Biochemist: The target is a carboxypeptidase regulatory-like domain-containing protein from Eubacteriales, possibly just one domain of it, and the binder is an antibody Fv.

Target sequence: MAYAVIKGLVRDTSRAPVREAVVILERLVPVYNEDLQEEDFSGVYLGHTLTNRYGEFCFPVSDRTSTYRIKVFDNGHGEGRLQ

Starting design: VH: QVQLPESGPRLVKPSETLSLTCSVSGESVSGLLQSWTWIRQHPGKGLEWIGNIFQTGIIEYSPSLKTRLTISIDTSKNQFYLRLNSATAADTAVYYCARLSPREIYEGTYYFGMDVWGQGTTVTVSS VL: DIVMTQSPLSLPVTPGEPASISCRSSQSLLDDDGYNLLDWYLQKPGQSPQLLIYLASNRFSGVPDRFSGSGSGTYFTLKISRVEAEDVGVYYCMQSVQLPPTFGQGTKVEIK

Co-folded model of the target and the binder:
């Protein structure tokens, strides 16, 4: 089976890898906002992962034509250790 | 040396839930692009794909089983699971788990093949 | 679903002679990038299936070079240049160009 892969790397401000950061993949779908009479986007959750010890993450996707959004959350694992 | 033994009850009554575990050894279930699959082989018939799970929690289900089917992964136990609700005699089969291994074939596109299989476990659905 | 049809379903062979198995699909197995998403598996007696050939023509690691795959679109062939006793078993083709992946019905290769 063949998949396109979205890859990334999470680093802090000192360029150290951020381990075990939560990374969420969403697909963006257009929606019409009748109150503002304009097109907007809604995120559909697809999956999530944790960054590895090198701060790396990957998402396989089957639809190469969609627009995707990546959200990153550092839940505090690196904050005390960055000092 | 990666091994994927399947385990679970070998006899399931009709209408009950078929539940299987794949225990992965020699490799982490949670590595980058790690992905895992369930396949079954019916008596006297060929192979049928059940579904895939990626370590990201992205799952693909067989359309014919989707309404009864749950696949999940537990990284702390290094295991992934199959649940098939409302079992019938048609679910009698040898069940295999397998590893999907990535190979980059073109920039940003990966082929996934089932390169390591478990030994299989027979599940019989009968009164 | 894409229907995969293998021929022959039974193939008795004499060791040392060539063997050929065909696989036909109800739809093209070419993906958008021009790759044929067709794999070959062998299930030896009493064993789990094992990957032989991927993407129509690539031998998987450790597979002897007497195995070769060819074909494109809707018609594919697995060839064994000189059959050995260890090659007996059931050979399956599988497509993965669309969901669900589907297998051929199998070709049983056995010694005469």
């Amino acid at each position: 089976m063949a998949y396109a892969v979205i890859k990334g790397l999470v680093r802090d401000t000192s360029r150290a890898p951020v381990r075990e950061a939560v990374v969420i993949l969403e697909r963006l779908v257009p929606v019409y906002n009748e109150d503002l009479q304009e097109e907007d986007f809604s995120g559909v959750y697809l999956g999530h992962t944790l960054t590895n010890r090198y701060g790396e993450f990957c998402f396989p996707v089957s639809d190469r034509t969609s627009t995707y959004r990546i959200k990153v959350f550092d839940n505090g694992h690196g904050e005390g250790r960055l000092q | 040396q990666v091994q994927l033994p399947e385990s679970g009850p070998r006899l399931v009554k009709p209408s009950e839930t078929l539940s299987l575990t794949c225990s992965v050894s020699g490799e982490s279930v949670s590595g980058l692009l790690q992905s895992w699959t369930w396949i079954r082989q019916h008596p006297g018939k060929g192979l049928e794909w059940i579904g895939n799970i990626f370590q990201t929690g992205i799952i693909e289900y067989s359309p014919s089983l989707k309404t009864r089917l749950t696949i999940s992964i537990d990284t702390s136990k290094n295991q992934f699971y199959l649940r098939l609700n409302s079992a019938t005699a048609a679910d009698t089969a040898v069940y295999y788990c397998a590893r999907l291994s990535p190979r980059e074939i073109y920039e940003g596109t990966y082929y996934f093949g089932m390169d390591v299989w478990g030994q299989g476990t027979t599940v019989t659905v009968s009164s | 679903d894409i229907v995969m049809t293998q021929s022959p379903l039974s193939l008795p062979v004499t060791p040392g002679e060539p063997a050929s198995i065909s696989c036909r699909s109800s739809q093209s197995l070419l993906d958008d990038d021009g790759y044929n998403l067709l794999d070959w598996y062998l299930q030896k007696p009493g064993q789990s299936p094992q990957l032989l050939i991927y993407l129509a023509s690539n031998r998987f690691s450790g597979v002897p070079d007497r195995f070769s795959g060819s074909g494109s679109g809707t018609y594919f062939t697995l060839k064994i240049s000189r059959v050995e006793a260890e090659d007996v078993g059931v050979y399956y083709c599988m497509q993965s160009v669309q969901l669900p992946p589907t297998f051929g019905q199998g070709t049983k290769v056995e010694i005469k």

Where does the antibody sit?

Structural biologist: Mostly on strands: the N-terminal one, M1 to K7, and the stretches around H48 and E56 to P60, plus R64 in a loop. All structures and outcomes here are computed predictions, not laboratory measurements. Target residues have no prefix, while H: and L: mark the heavy and light chains, each numbered sequentially.

CDR-H3 pairs its backbone with M1, Y3 and V5. CDR-H1 lies over V5 and E56 to C58, and CDR-H2 meets Y3, H48, T49, F59 and P60. Both chains surround M1.

Biochemist: How does H:L33F/F54Y, in CDR-H1 and CDR-H2, fare?

Structural biologist: It ranks far worse than the starting design, which stays. Originally H:L33 rests against V5 and C58, and H:F54 against Y3 and P60. The variant cannot be placed reliably on the target. Added bulk or a hydroxyl may suit these largely nonpolar patches poorly, but neither change can be blamed alone.

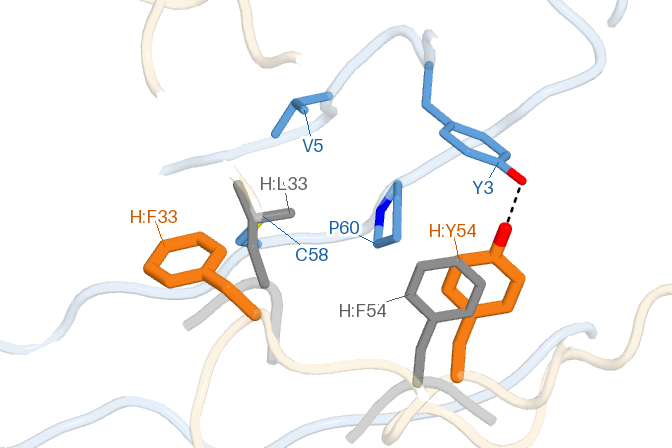
H:L33F/F54Y near Y3, V5, C58 and P60, with old side chains gray, new ones orange and target residues blue. Here and below, any dashes link polar atoms that lie close in one sampled model; only those that persist from model to model count as bonds in the text.

Biochemist: What about H:T109Y in CDR-H3?

Structural biologist: That ranks better and becomes the best design so far. The threonine hydrogen-bonds to R64, whereas the tyrosine lies against A2, Y3 and R64. The ring probably helps by covering surface that threonine cannot reach. Elsewhere, H:N52 gains a hydrogen bond to Y3, H:Y106 one to R64, and H:E104 a salt bridge to K7, although H:Y110 stops packing against K7.

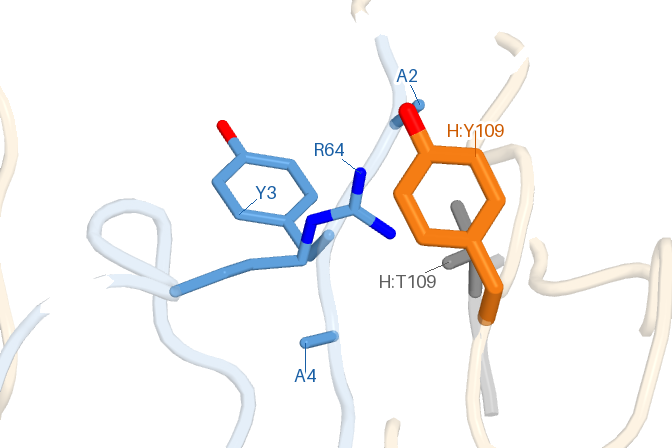
H:T109Y beside A2, Y3, A4 and R64.

Biochemist: With that carried forward, what does L:N36S do in CDR-L1?

Structural biologist: The variant ranks about the same and is set aside. Neither asparagine nor serine keeps up a contact with the target, which may be why the exchange matters little.

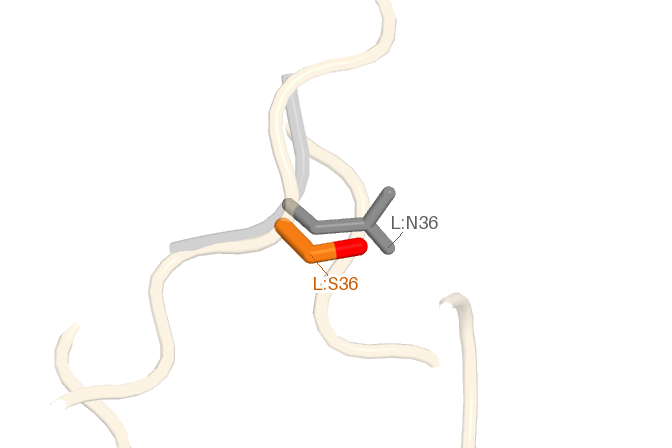
L:N36S, with no target residue close enough to draw.

Biochemist: And H:L32W/L:P101I, in CDR-H1 and CDR-L3?

Structural biologist: Together they rank worse. Tryptophan covers E56, F57 and C58 as leucine does, and isoleucine takes over proline's contact with M1. H:Y111 now meets M1, but H:W49 loses it, and the bond from H:N52 to Y3 disappears. Larger side chains may unsettle the surrounding fit, though their effects cannot be separated.

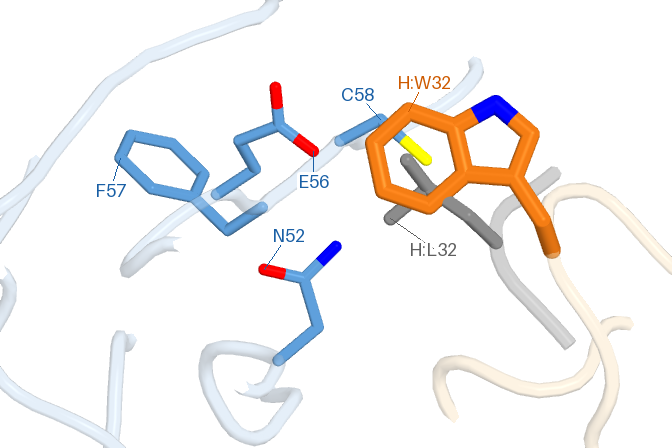
H:L32W beside the target's N52, E56, F57 and C58.

Biochemist: What happens with H:S35F in CDR-H1?

Structural biologist: It ranks level with the best design so far and is not kept. Serine has no lasting partner, while phenylalanine reaches P60, and H:I58 gains packing against F59. However, H:T56 loses both F59 and its backbone bond with H48, and H:E104 loses its bridge to K7. The gains and losses may cancel.

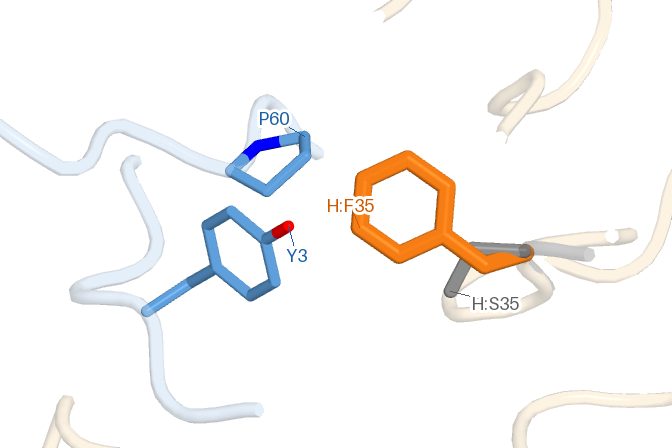
H:S35F near Y3 and P60.

Biochemist: Does H:Y111F, removing a hydroxyl in CDR-H3, alter the ranking?

Structural biologist: Not appreciably, so tyrosine stays. Either ring only grazes M1 and A2, suggesting the hydroxyl contributes little. H:Y110 regains its packing against K7 without evident benefit.

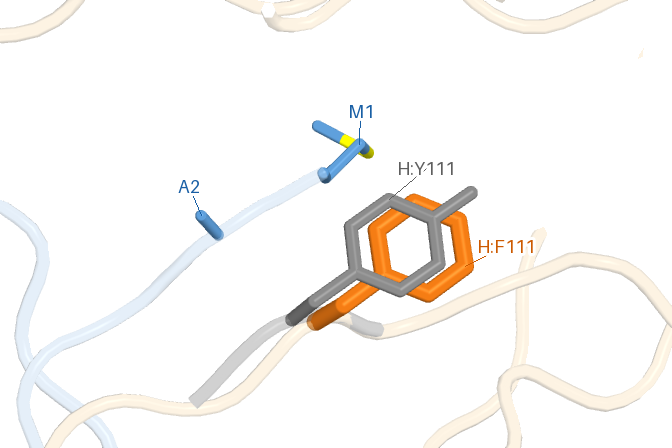
H:Y111F next to M1 and A2.

Biochemist: How about H:I58D/L:L37F, in CDR-H2 and CDR-L1?

Structural biologist: This pair ranks far worse. H:I58 skims a hydrophobic patch of L25, L46, G47, F59 and P60, where aspartate finds no stable contact. L:F37 keeps leucine's contact with A2 and adds M1. Meanwhile H:W49 loses M1, H:N52 its bond to Y3, and H:E104 its bridge to K7. A charge beside nonpolar surface could be costly, as could crowding around M1.

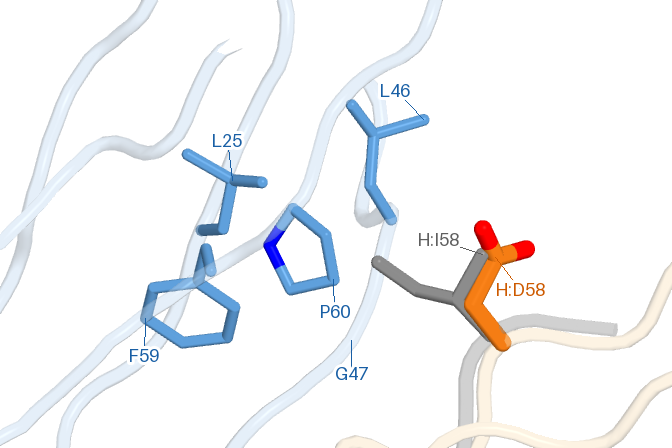
H:I58D with L25, L46, G47, F59 and P60.

Biochemist: And H:I58P/L:D33S, in the same loops?

Structural biologist: It ranks worse than the best design so far. Proline rests on P60, but H:Q55 loses its hydrogen bond to T49, and H:T56 its backbone bond with H48 and its packing against F59. On the light chain, a salt bridge to R64 becomes a hydrogen bond from serine. Proline's rigid backbone may distort CDR-H2, though this variant does not isolate that effect.

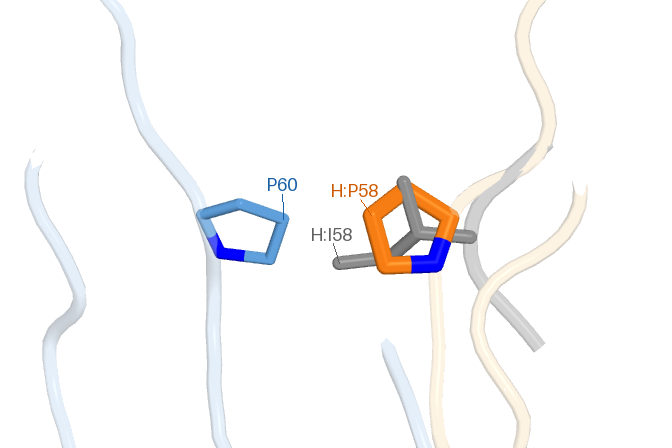
H:I58P near P60, with the old binder laid onto the new pose.

Biochemist: Where does H:L33N/G108S, in CDR-H1 and CDR-H3, land?

Structural biologist: It ranks far worse. Beforehand, H:L33 covers V5 and C58, and H:G108 makes a backbone hydrogen bond with V5. Afterward, the prediction settles on no trustworthy position for the antibody. A polar amide may be a poor match for that nonpolar patch, or serine may restrict a backbone shape that glycine allows. Both changes sit beside V5, and either could be responsible.

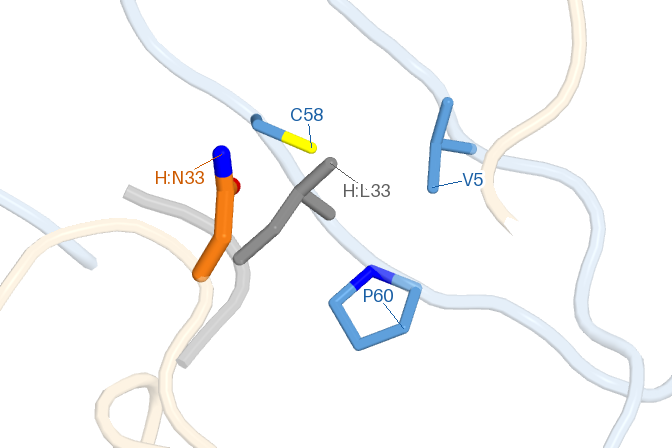
H:L33N near V5, C58 and P60.

Biochemist: What does L:D33N do by itself?

Structural biologist: The ranking holds roughly steady, and aspartate is retained. Asparagine merely brushes R64 instead of forming a salt bridge, and H:Y106 also loses its bond to R64. This light-chain charge therefore looks dispensable here, which points tentatively toward the proline as the trouble in H:I58P/L:D33S.

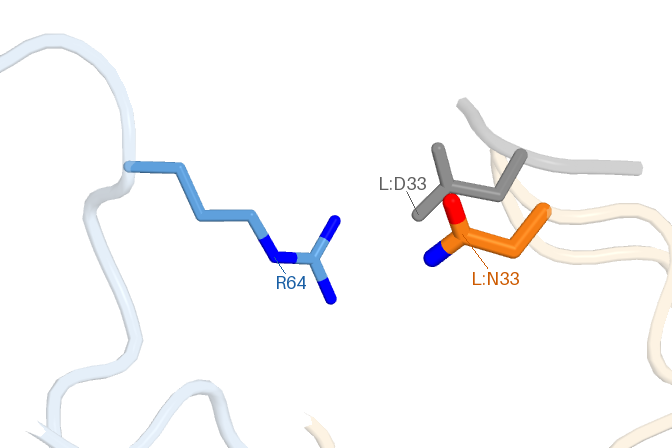
L:D33N beside R64.

Biochemist: Back in CDR-H2, how does H:I58F do?

Structural biologist: It ranks better, joining H:T109Y in the best design so far. Where isoleucine only skims the surface, phenylalanine settles against Y3, P60 and S62, and H:Y110 again packs against K7. A broad nonpolar ring seems to span a gap here, without aspartate's charge or proline's backbone constraint.

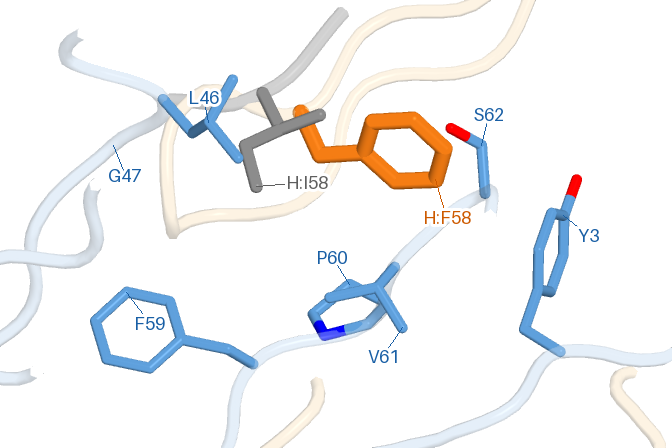
H:I58F among Y3, L46, G47, F59, P60, V61 and S62.

Biochemist: What comes of H:E107D in CDR-H3?

Structural biologist: Essentially a tie, so glutamate remains. Both acids form a salt bridge with K7, and the flexible lysine can presumably accommodate the shorter one.

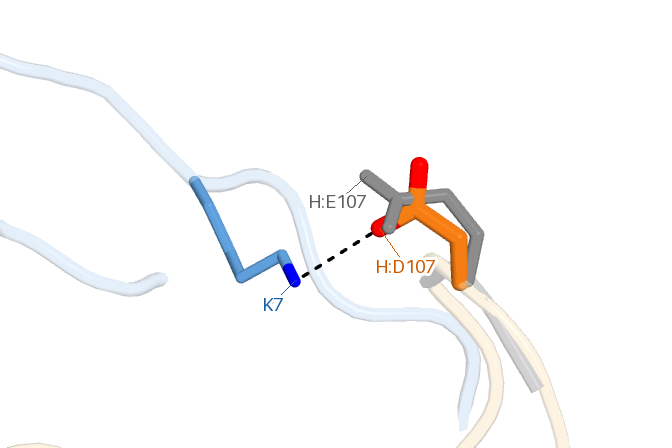
H:E107D next to K7.

Biochemist: And H:F112I, further along that loop?

Structural biologist: That one ranks far worse. H:F112 makes a backbone hydrogen bond with M1 and sets its ring against Y3. With isoleucine, no dependable arrangement of the complex emerges. Hydrophobicity alone appears insufficient, perhaps because a branched side chain cannot replace a flat ring against Y3.

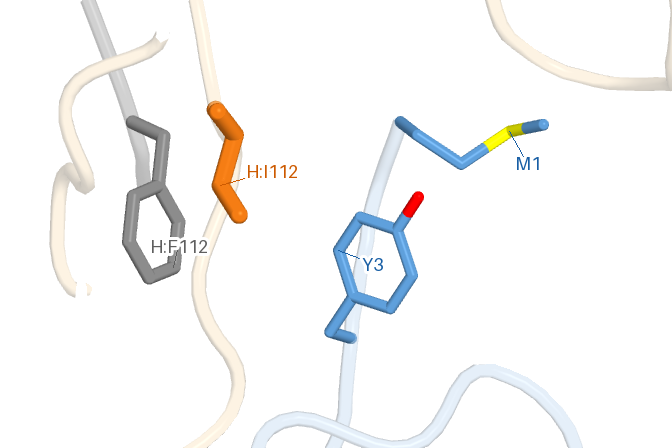
H:F112I with M1 and Y3.

Biochemist: How does H:Y110K, also in CDR-H3, compare?

Structural biologist: Lysine ranks far worse. The tyrosine pairs its backbone with Y3, lies against V5 and K7, and hydrogen-bonds to K7. The variant's placement is too uncertain to read contacts from. Plausibly, it gives up the ring's packing while bringing a positive charge next to that of K7.

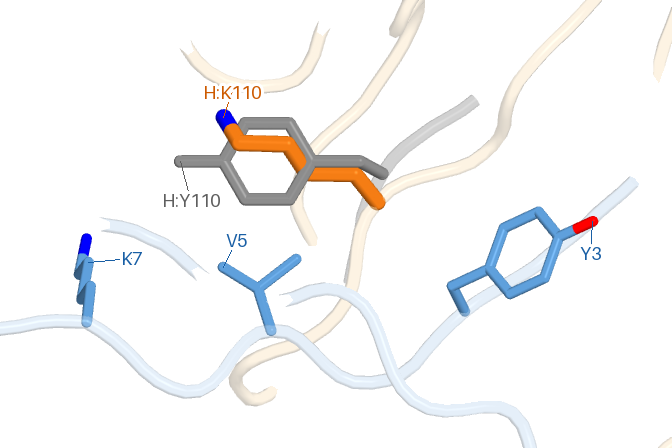
H:Y110K near Y3, V5 and K7.

Biochemist: What about H:L32Y in CDR-H1?

Structural biologist: Against the best design so far, it ranks far worse. Tyrosine touches E56, F57 and C58 just as leucine does, and the only loss is the packing of H:Y110 against K7. Those contacts do not explain so large a drop. Taken with the earlier tryptophan variant, it suggests that large aromatics fit poorly here.

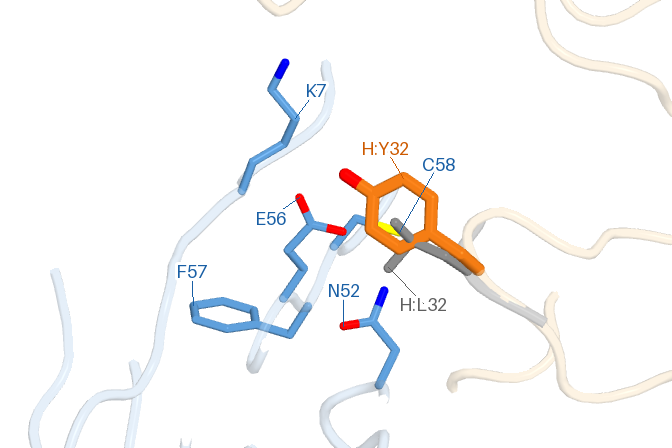
H:L32Y with the target's K7, N52, E56, F57 and C58.

Biochemist: And H:F54L in CDR-H2?

Structural biologist: This also ranks far worse. Leucine still meets Y3 and P60, but H:F58 leaves Y3 and picks up L25, L46 and G47, while H:T56 loses F59 and its backbone bond with H48. The phenylalanine may help hold the loop in position. The earlier variant with tyrosine here also fares poorly, although it carries a second change.

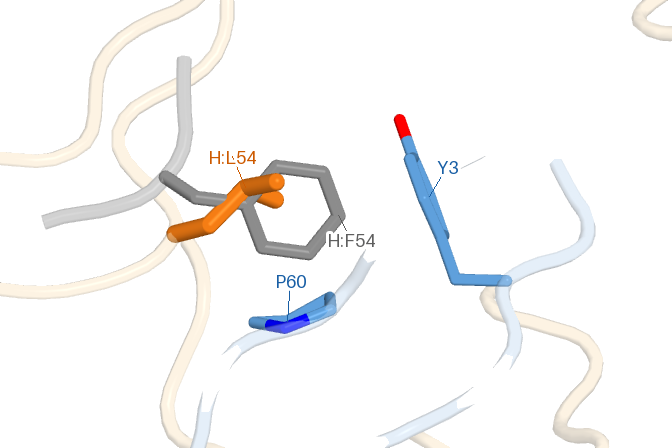
H:F54L beside Y3 and P60.

Biochemist: What happens with H:S35F/G108D, in CDR-H1 and CDR-H3?

Structural biologist: The pair ranks better, and both changes enter the best design so far. H:F35 lies against Y3 and P60, where serine has no steady partner. H:D108 preserves glycine's backbone bond with V5 and adds a salt bridge to R64. H:T56 gains packing against H48 and T49, and H:F58 against V61. In exchange, H:F54 loses Y3, H:E104 its bridge to K7, and H:Y106 its bond to R64.

H:S35F alone makes little difference on the earlier design, but H:G108D is not tested alone, and H:F58 is now present, so the gain may depend on the combination. Glycine is evidently replaceable, which shifts suspicion in H:L33N/G108S toward the asparagine.

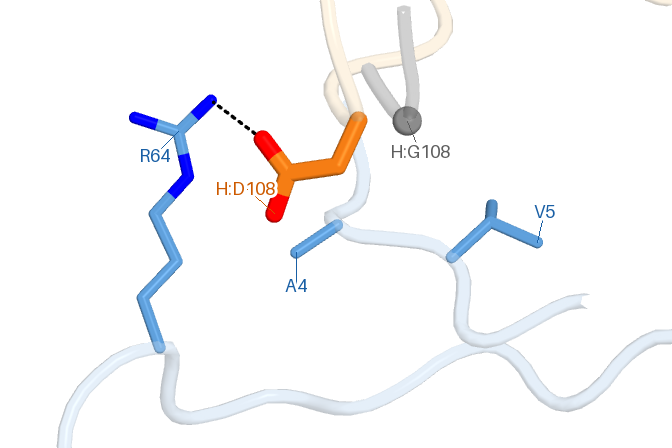
H:G108D with A4, V5 and R64.

Biochemist: What does L:D32S do in CDR-L1?

Structural biologist: It ranks about the same and is left out. Neither aspartate nor serine engages the target consistently, so there is presumably little to gain or lose.

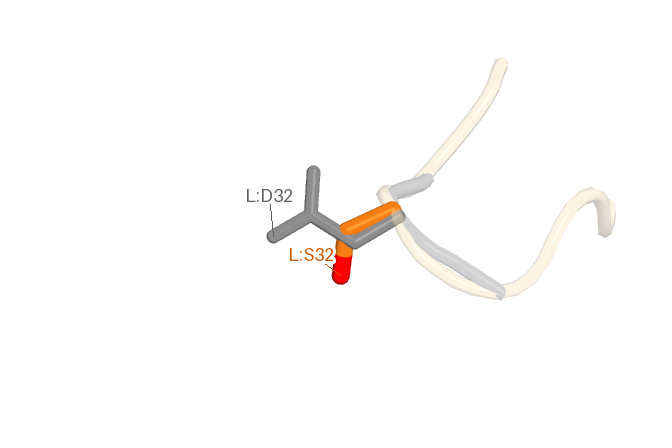
L:D32S, with no target residue near enough to show.

Biochemist: Which design comes out best overall?

Structural biologist: The one carrying H:S35F/I58F/G108D/T109Y, with its light chain unchanged. It ranks far better than the start, and its interface is predicted with confidence.

Final design: VH: QVQLPESGPRLVKPSETLSLTCSVSGESVSGLLQFWTWIRQHPGKGLEWIGNIFQTGFIEYSPSLKTRLTISIDTSKNQFYLRLNSATAADTAVYYCARLSPREIYEDYYYFGMDVWGQGTTVTVSS VL: DIVMTQSPLSLPVTPGEPASISCRSSQSLLDDDGYNLLDWYLQKPGQSPQLLIYLASNRFSGVPDRFSGSGSGTYFTLKISRVEAEDVGVYYCMQSVQLPPTFGQGTKVEIK

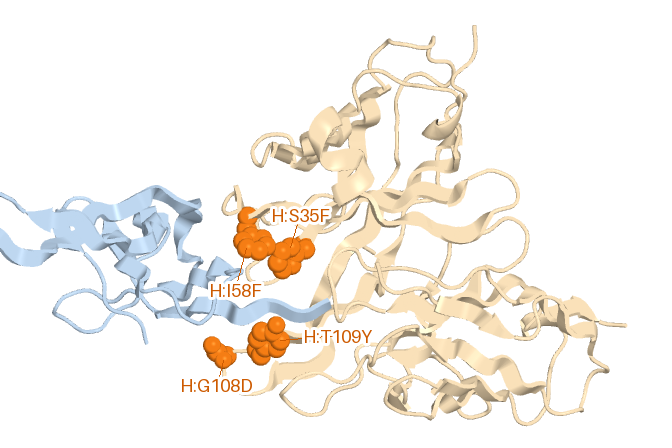
The whole final complex, with the target pale blue, the binder pale orange and the side chains that differ from the start as orange spheres.

Biochemist: So what does this target want from a binder?

Structural biologist: The predictions favor a CDR-H3 whose backbone pairs with M1, Y3 and V5, with the rings of H:Y109, H:Y110 and H:F112 covering that strand. They also favor phenylalanines at H:35, H:54 and H:58 around Y3 and P60, and leucines at H:32 and H:33 over V5 and E56 to C58. Acids suit the basic residues, with either one at H:107 facing K7 and aspartate at H:108 facing R64, the latter supported only alongside H:F35. The backbone bond from H:T56 to H48 and the packing around M1 look worth preserving.

They disfavor trading the rings at H:54 or H:112 for aliphatic side chains, lysine at H:110, and large aromatics at H:32. Less certainly, because the evidence comes from paired changes, they discourage aspartate or proline at H:58, a polar or bulkier residue at H:33, and extra light-chain bulk beside M1.